# Supplementary Note: Predicted effects of nanobody mutations at a VapC surface

A single tryptophan stands out in the target site, set on a strand among greasy neighbors and flanked by proline-rich loops and scattered acidic residues. The target is the ribonuclease VapC from Bacteria, and the sequence used may be one domain of it. VapC proteins are typically the toxin half of toxin–antitoxin pairs. The binder is a nanobody, a single antibody domain that makes contact through three loops (CDR1 to CDR3) and part of its framework.

Target, VapC: MFLVDTNVVSELIRPRPHLPVVRRLLSIDPALLFASEITRYELRFGAAIHPRSQDIWSRVESEILPLPTWLPVDEDVSLATADLCALLRKSGKPIEMPDALLAATARVHDLVLVTRNVRHFQNVPALAVENWFSGE

Starting nanobody: EVQLVESGGGQVETGGSLRLSCQASGSTSNIILMAWFRQRPGKEREFVATISFTGDKITYGSSVKGRFTISRDNAKSTVYLQMNSLKPEDTAVYYCYAHAKGRKSWGQGTQVTVSS

The two are predicted to dock like this:
């Protein structure tokens, strides 16, 4: 069961996509694919700043938003995010809050985080991370 | 922990209808989604339908879209699968599935048999 980040799902609408990633996204049972609402924020923001914002957002709505189950930033996730940020700051290896939010969501829901930015999560305890772009 | 109990399976002729139920019990307040899977004889388990409890998303497998309808009782942690226009290839054990914050639960399954 997988939690995918913005870069991974954005391949579904990229002009020249990484085809192995797209095939894998579309092959996973819909009950086993998840995304955080922070990823919805990032998709909306990316479209909103683009010159063709309405066209980009229309493609996001049709190709990306229907695919995963969207996980809220609820109390459990918010508290776990704060605890993770504090833990890593105290160890001298701080994490940016958006990355901590993804990591905490994955830990709360027992999901494998799928990201290109594996190094961002290297110090997060009890987190399984995969990079679907590697090996091609 | 979430316990799942399926019911409503049975034997029906081609073109017939059945309605499956799955009732969740235990720690049901944390359920994120419920789904139906099926396993046909000699095949791997395959996705049938899902309904999310966060954002009201419904998705169907391509082989059942337009014939099957998933729904839930908002007051109870129960989901239904209405199966119409049944075909012999729909013969399978149907499993209820629930995802609840790091917990995955499967029902024991209910047999659906569609005769020619």
């Amino acid at each position: 069961m997988f939690l995918v980040d913005t870069n991974v799902v954005s391949e579904l609408i990229r002009p020249r996509p990484h085809l192995p990633v797209v095939r894998r996204l579309l092959s996973i049972d819909p009950a086993l694919l998840f995304a955080s609402e922070i990823t919805r924020y990032e998709l909306r923001f990316g479209a909103a700043i683009h010159p063709r914002s309405q066209d980009i957002w229309s493609r996001v709505e049709s190709e990306i938003l229907p695919l995963p189950t969207w996980l809220p930033v609820d109390e459990d996730v918010s508290l776990a995010t704060a605890d993770l940020c504090a833990l890593l700051r105290k160890s001298g290896k701080p994490i940016e809050m958006p990355d901590a939010l993804l990591a905490a969501t994955a830990r709360v829901h027992d999901l494998v985080l799928v990201t290109r930015n594996v190094r961002h999560f290297q110090n997060v305890p009890a987190l399984a991370v995969e990079n679907w772009f590697s090996g091609e | 922990e979430v316990q799942l109990v399926e019911s409503g399976g049975g034997q029906v002729e081609t073109g017939g209808s059945l309605r499956l139920s799955c009732q969740a019990s235990g720690s049901t307040s944390n359920i994120i989604l419920m789904a139906w899977f099926r396993q046909r004889p000699g095949k791997e388990r395959e996705f049938v339908a899902t309904i999310s409890f966060t954002g009201d998303k419904i998705t169907y497998g391509s082989s059942v879209k337009g014939r099957f309808t998933i729904s839930r009782d908002n007051a109870k942690s129960t989901v239904y699968l209405q199966m119409n226009s049944l075909k012999p290839e729909d013969t399978a054990v149907y499993y209820c599935y629930a995802h609840a914050k790091g917990r995955k639960s499967w029902g024991q399954g209910t047999q659906v048999t569609v005769s020619s």

Numbering runs sequentially along each chain, not by an antibody scheme. The tryptophan is the target's Trp70. In the starting complex, nanobody Leu33 packs on the target's Ala31, Phe34 and Thr69, while Phe37 and Phe47 cover its Asp29 loop. Lys57 reaches the backbone of the target's Pro66, Leu67 and Pro68. Lys101 pairs with the target's Asp74 and Asp76, and Lys104 with its Asp110.

Structures and outcomes alike are computed, not measured: each effect is read from a predicted complex and judged at its binding interface. Each design is compared with the template, the best design so far.

## 1. Ile32Arg, Thr50His, Ser52Lys

The Ile32Arg, Thr50His and Ser52Lys variant, modelled in complex with the target, is seemingly a much weaker binder; the template stays. In the template, Ile32 in CDR1 packs on the target's His109, while Thr50 and Ser52 in CDR2 only graze Pro30, Ala31 and Thr69. The variant has no dependable placement, so its new contacts cannot be read. Three bulky, polar or charged side chains entering a largely greasy area may be the problem, but their shares are not separable.

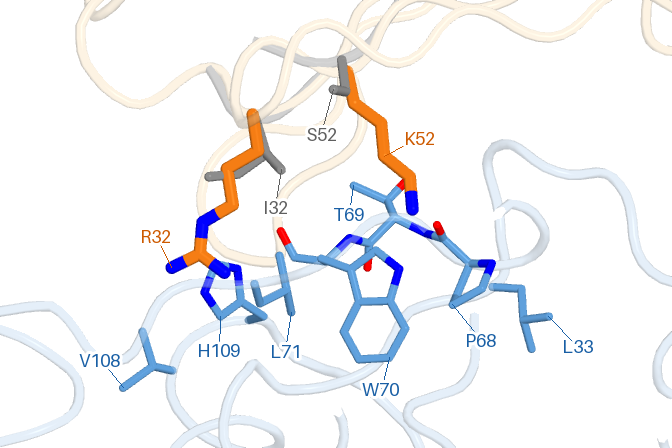
Close-up of Ile32Arg and Ser52Lys, laid onto the earlier design's pose, with target residues including Thr69, Trp70 and His109. In every panel, a dashed line is a polar contact in that particular model; the description keeps to bonds found in a majority of the models.

## 2. Lys57Asp, Tyr97Leu, Lys104Ile

Lys57Asp, Tyr97Leu and Lys104Ile, binder against the target: a large predicted regression from the template, which is kept. Lys57 (CDR2) hydrogen-bonds to the backbone of the target's Pro66, Leu67 and Pro68. In CDR3, Tyr97 lightly touches Met1 and Leu32, and Lys104 forms a salt bridge with Asp110. The variant's pose is too uncertain to show replacements. Ile104 cannot pair with an acid, which may contribute, though the mutations arrive together.

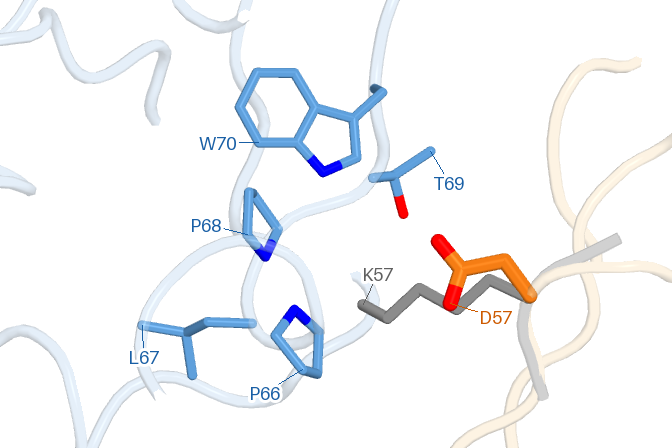
Close-up of Lys57Asp, laid onto the earlier design's pose, with target residues Pro66, Leu67, Pro68, Thr69 and Trp70.

## 3. Lys57Tyr, Tyr97Ile

With Lys57Tyr and Tyr97Ile in place, the binder is predicted to fall far short of the template, which remains the starting design. The first mutation exchanges the lysine that reaches the target's proline-rich loop for an aromatic ring; the second removes a ring near the target's Met1 and Leu32. The model again gives no reliable arrangement. Loss of a long, charged side chain at position 57 is a plausible factor, but this pair does not isolate it.

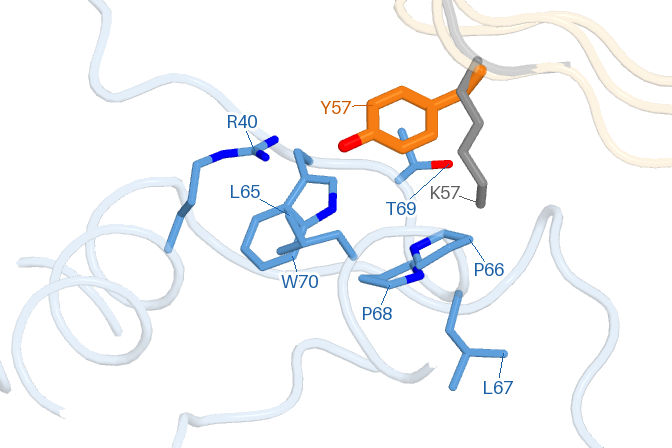
Close-up of Lys57Tyr, laid onto the earlier design's pose, with target residues including Arg40, Pro66, Leu67 and Pro68.

## 4. Lys104Arg

The predicted binding call for Lys104Arg against the target is a plain gain, and Arg104 is carried forward in the new template. Lys104 in CDR3 already packs on the target's Met1 and pairs with Asp110. Arg104 keeps both contacts and adds a hydrogen bond to the backbone of Asp110. Nearby, Tyr97 now packs on Leu32 and His99 on His109. Arginine can hold a charge pair and several hydrogen bonds at once, which probably suits this acidic corner.

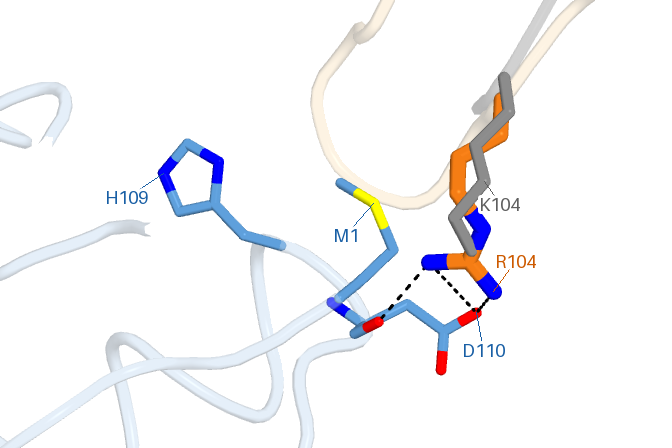
Close-up of Lys104Arg with target residues Met1, His109 and Asp110.

## 5. Thr50Ser, Thr59Arg, Gly102Arg

The Thr50Ser, Thr59Arg and Gly102Arg variant, modelled in complex with the target, is seemingly a weaker binder, so the template is unchanged. Ser50 touches the target's Ala31 as lightly as Thr50 did. Arg59 (CDR2) keeps its packing on Pro30 and gains hydrogen bonds to the backbone of Pro66, Leu67 and Pro68, but Lys57 gives up two of its own there. In CDR3, Arg102 packs on Val108 in place of Gly102's backbone-to-backbone hydrogen bond. The new bonds may largely duplicate what Lys57 supplied.

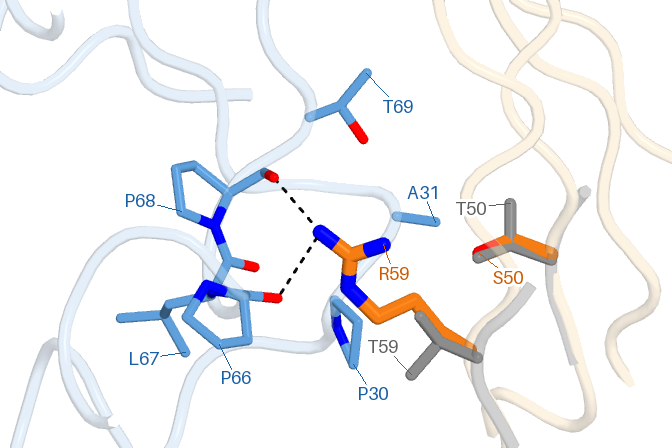
Close-up of Thr59Arg and Thr50Ser with target residues including Pro30, Ala31, Pro66, Leu67 and Pro68.

## 6. Lys57Arg

Lys57Arg, binder against the target: no predicted change of note from the template, which is kept with Lys57. The CDR2 lysine's hydrogen bonds to the backbone of Pro66, Leu67 and Pro68 disappear, and Arg57 makes only light contact with the two prolines. Since this mutation stands alone, it suggests that those bonds are not decisive by themselves. Both side chains are long and positively charged, which may be why the exchange is tolerated.

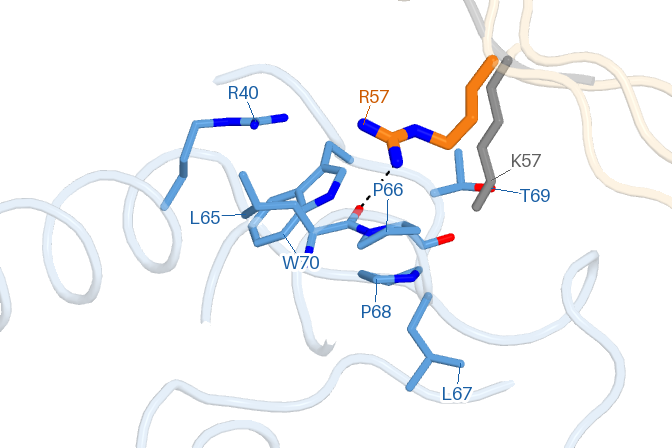
Close-up of Lys57Arg with target residues including Leu65, Pro66, Leu67, Pro68 and Trp70.

## 7. Tyr97Lys, Lys101Tyr, Gly102Leu

With Tyr97Lys, Lys101Tyr and Gly102Leu in place, the binder is predicted to underperform the template by a wide margin, and none is kept. All three sit in CDR3. Tyr97 packs on the target's Met1 and Leu32, Lys101 bridges to Asp74 and Asp76, and Gly102 bonds through its backbone to Val108. No trustworthy pose emerges for the variant. Tyr101 lacks the charge to answer two aspartates, a likely but unisolated cost.

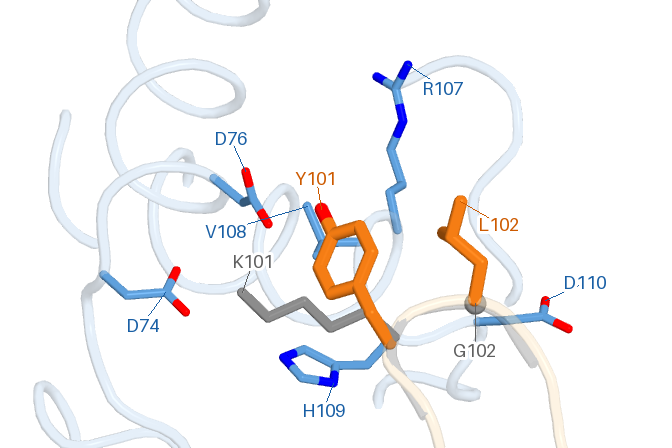
Close-up of Lys101Tyr and Gly102Leu, laid onto the earlier design's pose, with target residues including Asp74, Asp76 and Val108.

## 8. Tyr97Leu, Lys101His

The predicted binding call for Tyr97Leu and Lys101His against the target is a large loss, and the template stands. Leu97 is greasy but not aromatic, beside the target's Met1 and Leu32. His101 is shorter than lysine and usually less charged, facing Asp74 and Asp76. The modelled interface is too unsure to say what either touches. A weakened charge pairing would fit the result, but so would the loss of the tyrosine.

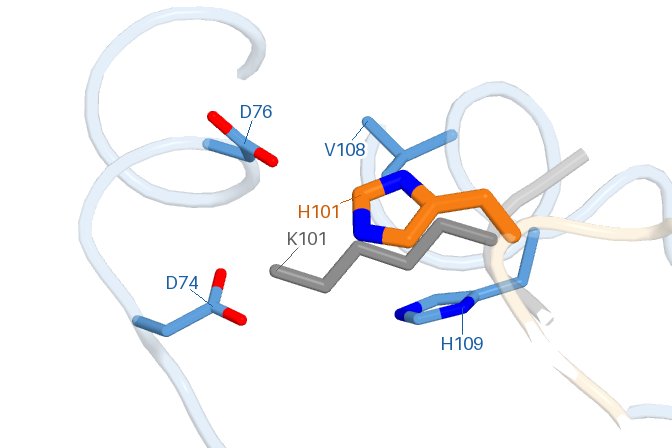
Close-up of Lys101His with target residues Asp74, Asp76, Val108 and His109.

## 9. Ile32Leu, Leu33Ile, Tyr97Phe

The Ile32Leu, Leu33Ile and Tyr97Phe variant, modelled in complex with the target, is seemingly a weaker binder, and the template is retained. Ile32 packs on the target's His109, Leu33 on Ala31, Phe34 and Thr69, and Tyr97 on Met1 and Leu32. All three replacements stay greasy, and Phe97 even keeps the ring. The uncertain pose leaves the cause open; side-chain shape may matter here as well as greasiness.

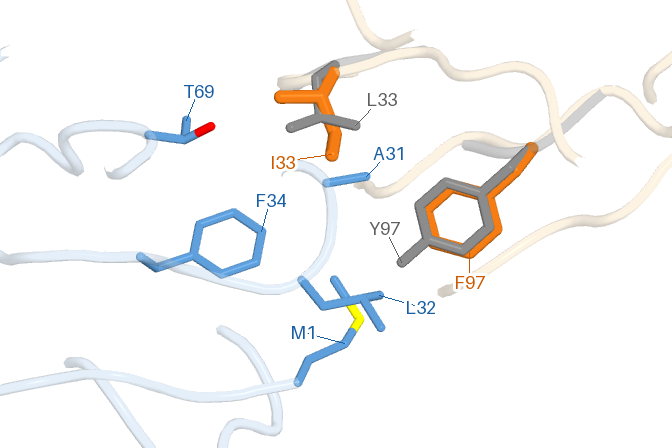
Close-up of Leu33Ile and Tyr97Phe with target residues Met1, Ala31, Leu32, Phe34 and Thr69.

## 10. Ala35Leu, Gly102Pro

Ala35Leu and Gly102Pro, binder against the target: a large predicted regression from the template, which is kept. Ala35, at the end of CDR1, lightly touches the target's Ala31; Gly102 in CDR3 makes a backbone hydrogen bond with Val108. Neither new residue can be placed with confidence. The larger Leu35 may crowd its surroundings and the proline may stiffen CDR3, but this pair cannot tell the two apart.

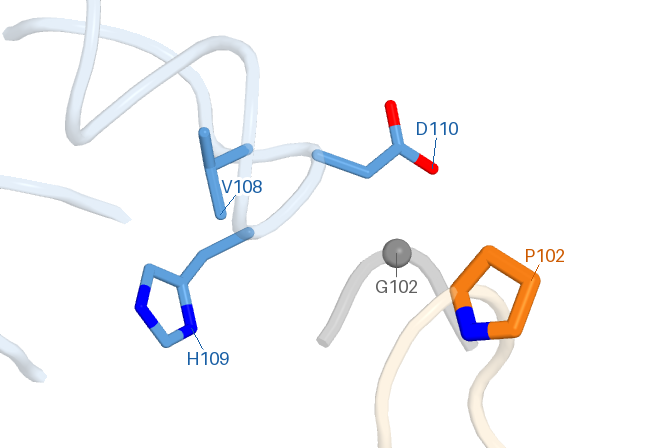
Close-up of Gly102Pro, laid onto the earlier design's pose, with target residues Val108, His109 and Asp110.

## 11. Lys57Tyr, Arg104Lys

With Lys57Tyr and Arg104Lys in place, the binder is predicted to fall far below the template, which keeps Lys57 and Arg104. Arg104Lys undoes the mutation from design 4, so this variant is the starting nanobody with Tyr57 alone. Its pose is unreliable, and the contacts cannot be compared. Because restoring Lys104 should cost only the earlier gain, Tyr57 probably accounts for much of the remaining loss; it lacks lysine's charge and flexible reach.

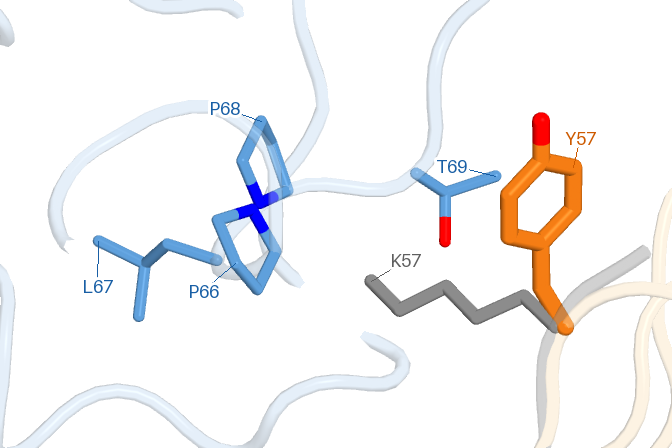
Close-up of Lys57Tyr, laid onto the earlier design's pose, with target residues Pro66, Leu67, Pro68 and Thr69.

## 12. Thr54Ile, Gly102Pro

The predicted binding call for Thr54Ile and Gly102Pro against the target is a large gain, and both join Arg104 in the new template. Thr54 in CDR2 has no lasting target contact, whereas Ile54 packs on the target's Pro72. Pro102 loses the backbone bond to Val108 and lightly touches Val108, His109 and Asp110. Lys57 also drops its bond to Leu67. Added greasy contact from Ile54 may help, but the credit cannot be divided. Pro102 is at least compatible with a strong prediction here.

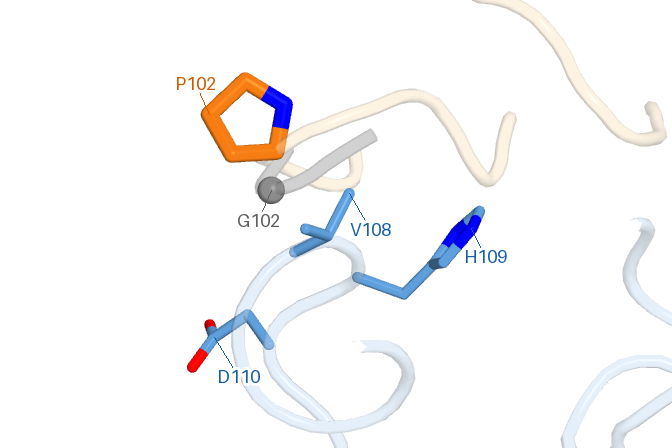
Close-up of Gly102Pro with target residues Val108, His109 and Asp110.

## 13. Asn30Arg, Ile32Val, Gly55Asp

The Asn30Arg, Ile32Val and Gly55Asp variant, modelled in complex with the target, is seemingly a stronger binder, by a plain margin; all three mutations enter the template. In CDR1, Asn30 had no steady contact, while Arg30 forms a salt bridge with the target's Asp76. Val32 trades packing on His109 for light touches on Phe34, Thr69, Leu71 and His109. Asp55 in CDR2 meets nothing on the target. The new charge pair is the clearest candidate for the gain, though not an isolated one.

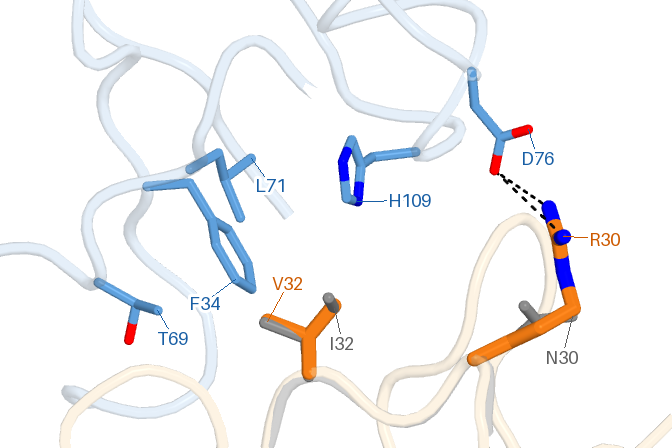
Close-up of Ile32Val and Asn30Arg with target residues Phe34, Thr69, Leu71, Asp76 and His109.

## 14. Arg30Lys, His99Ile

Arg30Lys and His99Ile, binder against the target: a large predicted regression from the template, which is unchanged. Arg30 pairs with the target's Asp76. His99 in CDR3 packs on Phe34 and His109 and hydrogen-bonds to His109. The variant's contacts are unresolved. Lys30 retains the positive charge, whereas Ile99 cannot form a side-chain hydrogen bond, so the histidine's loss is the likelier cause, without proof from this pair.

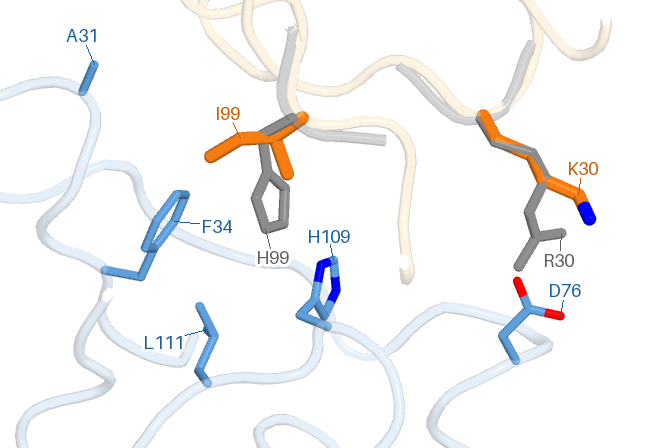
Close-up of His99Ile and Arg30Lys, laid onto the earlier design's pose, with target residues including Phe34, Asp76 and His109.

## 15. Leu33Phe, Ile54Thr, Lys57Gln

With Leu33Phe, Ile54Thr and Lys57Gln in place, the binder is predicted to trail the template by a wide margin, and none is adopted. Leu33 packs on the target's Ala31, Phe34 and Thr69; Ile54 lightly touches the stretch from Thr69 to Pro72; Lys57 bonds to the backbone of Pro66 and Pro68. No firm pose shows what replaces these contacts. The larger Phe33 may fit poorly, but Thr54 and the uncharged Gln57 are equally open to suspicion.

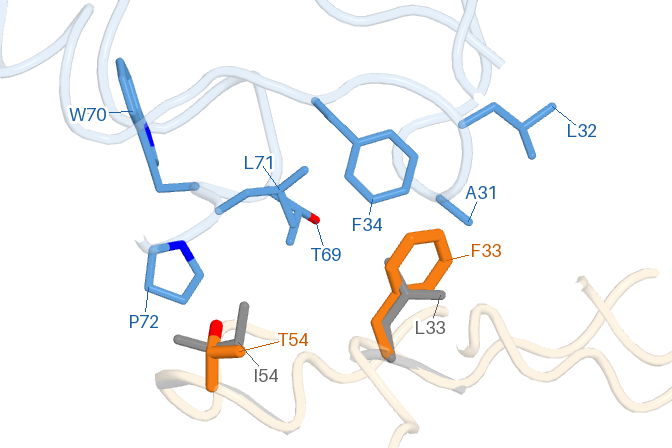
Close-up of Leu33Phe and Ile54Thr, laid onto the earlier design's pose, with target residues including Ala31, Phe34, Trp70 and Pro72.

## 16. Arg30Pro

The predicted binding call for Arg30Pro against the target is a plain loss, and Arg30 stays in the template. This CDR1 mutation is tested alone. Arg30's salt bridge with the target's Asp76 vanishes, and Pro30 makes no steady contact. Proline carries no charge, so the lost pairing is a reasonable explanation, although a change in the loop's own shape could also contribute.

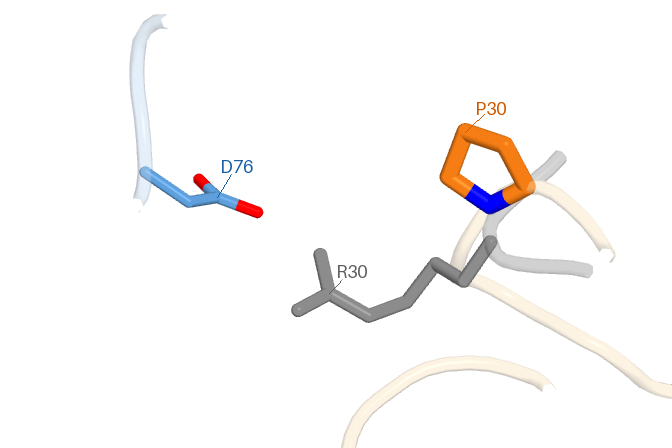
Close-up of Arg30Pro with the target residue Asp76.

## 17. Leu33Val, Ile54Leu, Tyr97Ser

The Leu33Val, Ile54Leu and Tyr97Ser variant, modelled in complex with the target, is seemingly a much weaker binder, and the template is kept. Val33 holds on to the target's Phe34 but loses Ala31 and Thr69. Leu54 still brushes Trp70, Leu71 and Pro72. Ser97 abandons Leu32. Arg104 shifts toward Ala31 and Leu32, losing its backbone bonds to His109 and Asp110 and its packing on Asp110. Smaller side chains at 33 and 97 probably leave the greasy contact thinner.

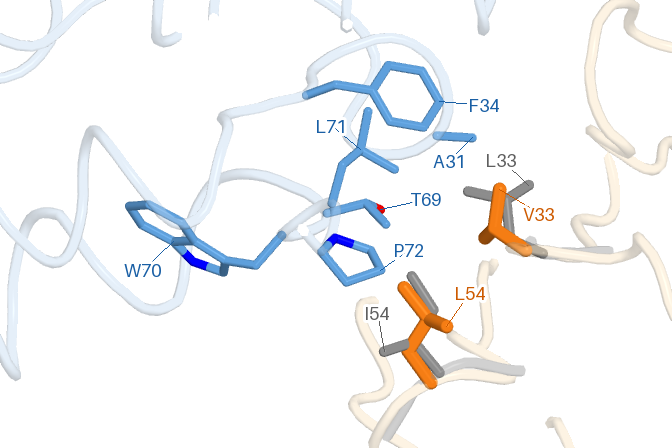
Close-up of Leu33Val and Ile54Leu with target residues including Ala31, Phe34, Thr69, Trp70 and Pro72.

## Final design and what the target favors

The overall best is the template from design 13, carrying Asn30Arg, Ile32Val, Thr54Ile, Gly55Asp, Gly102Pro and Lys104Arg. It is predicted to be far better than the starting nanobody, with a confidently modelled interface.

Final nanobody: EVQLVESGGGQVETGGSLRLSCQASGSTSRIVLMAWFRQRPGKEREFVATISFIDDKITYGSSVKGRFTISRDNAKSTVYLQMNSLKPEDTAVYYCYAHAKPRRSWGQGTQVTVSS

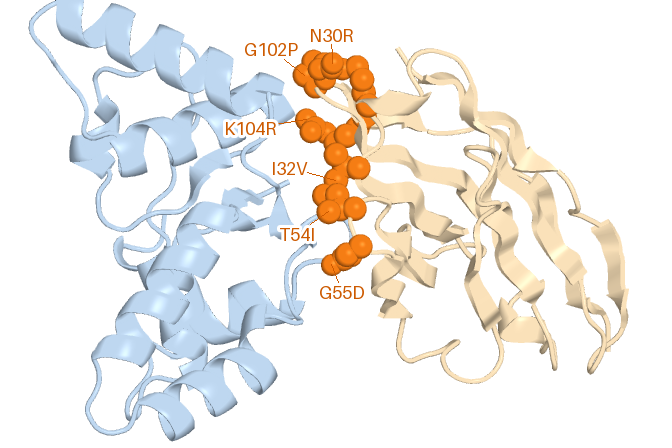
The whole final complex, target pale blue and binder pale orange, with the side chains that differ from the start as orange spheres.

The predictions favor a binder that sets positive charges against the target's acids. Arginine at position 104, facing Asp110, and at position 30, facing Asp76, has the clearest support, since each was tested alone. Lysine at 101 faces Asp74 and Asp76; designs replacing it fared much worse, but always with other changes.

Position 57 favors a long, positive side chain: lysine and arginine look equivalent, and tyrosine is best avoided. Aspartate and glutamine appeared only in failing combinations.

The greasy center favors leucine at 33 and tyrosine at 97, with histidine at 99 beside the target's Phe34 and His109. Every design that altered these positions was predicted to be worse, though none was changed alone. Phe37 and Phe47 complete this packing and were never varied.

Isoleucine at 54 and proline at 102 belong to the best design, but their separate value is unknown; proline at 102 also appeared in a poor design beside Ala35Leu. Valine at 32 is likewise accepted, whereas arginine there came with a large loss. The predictions advise against trading matched charges for neutral side chains, or thinning the greasy center.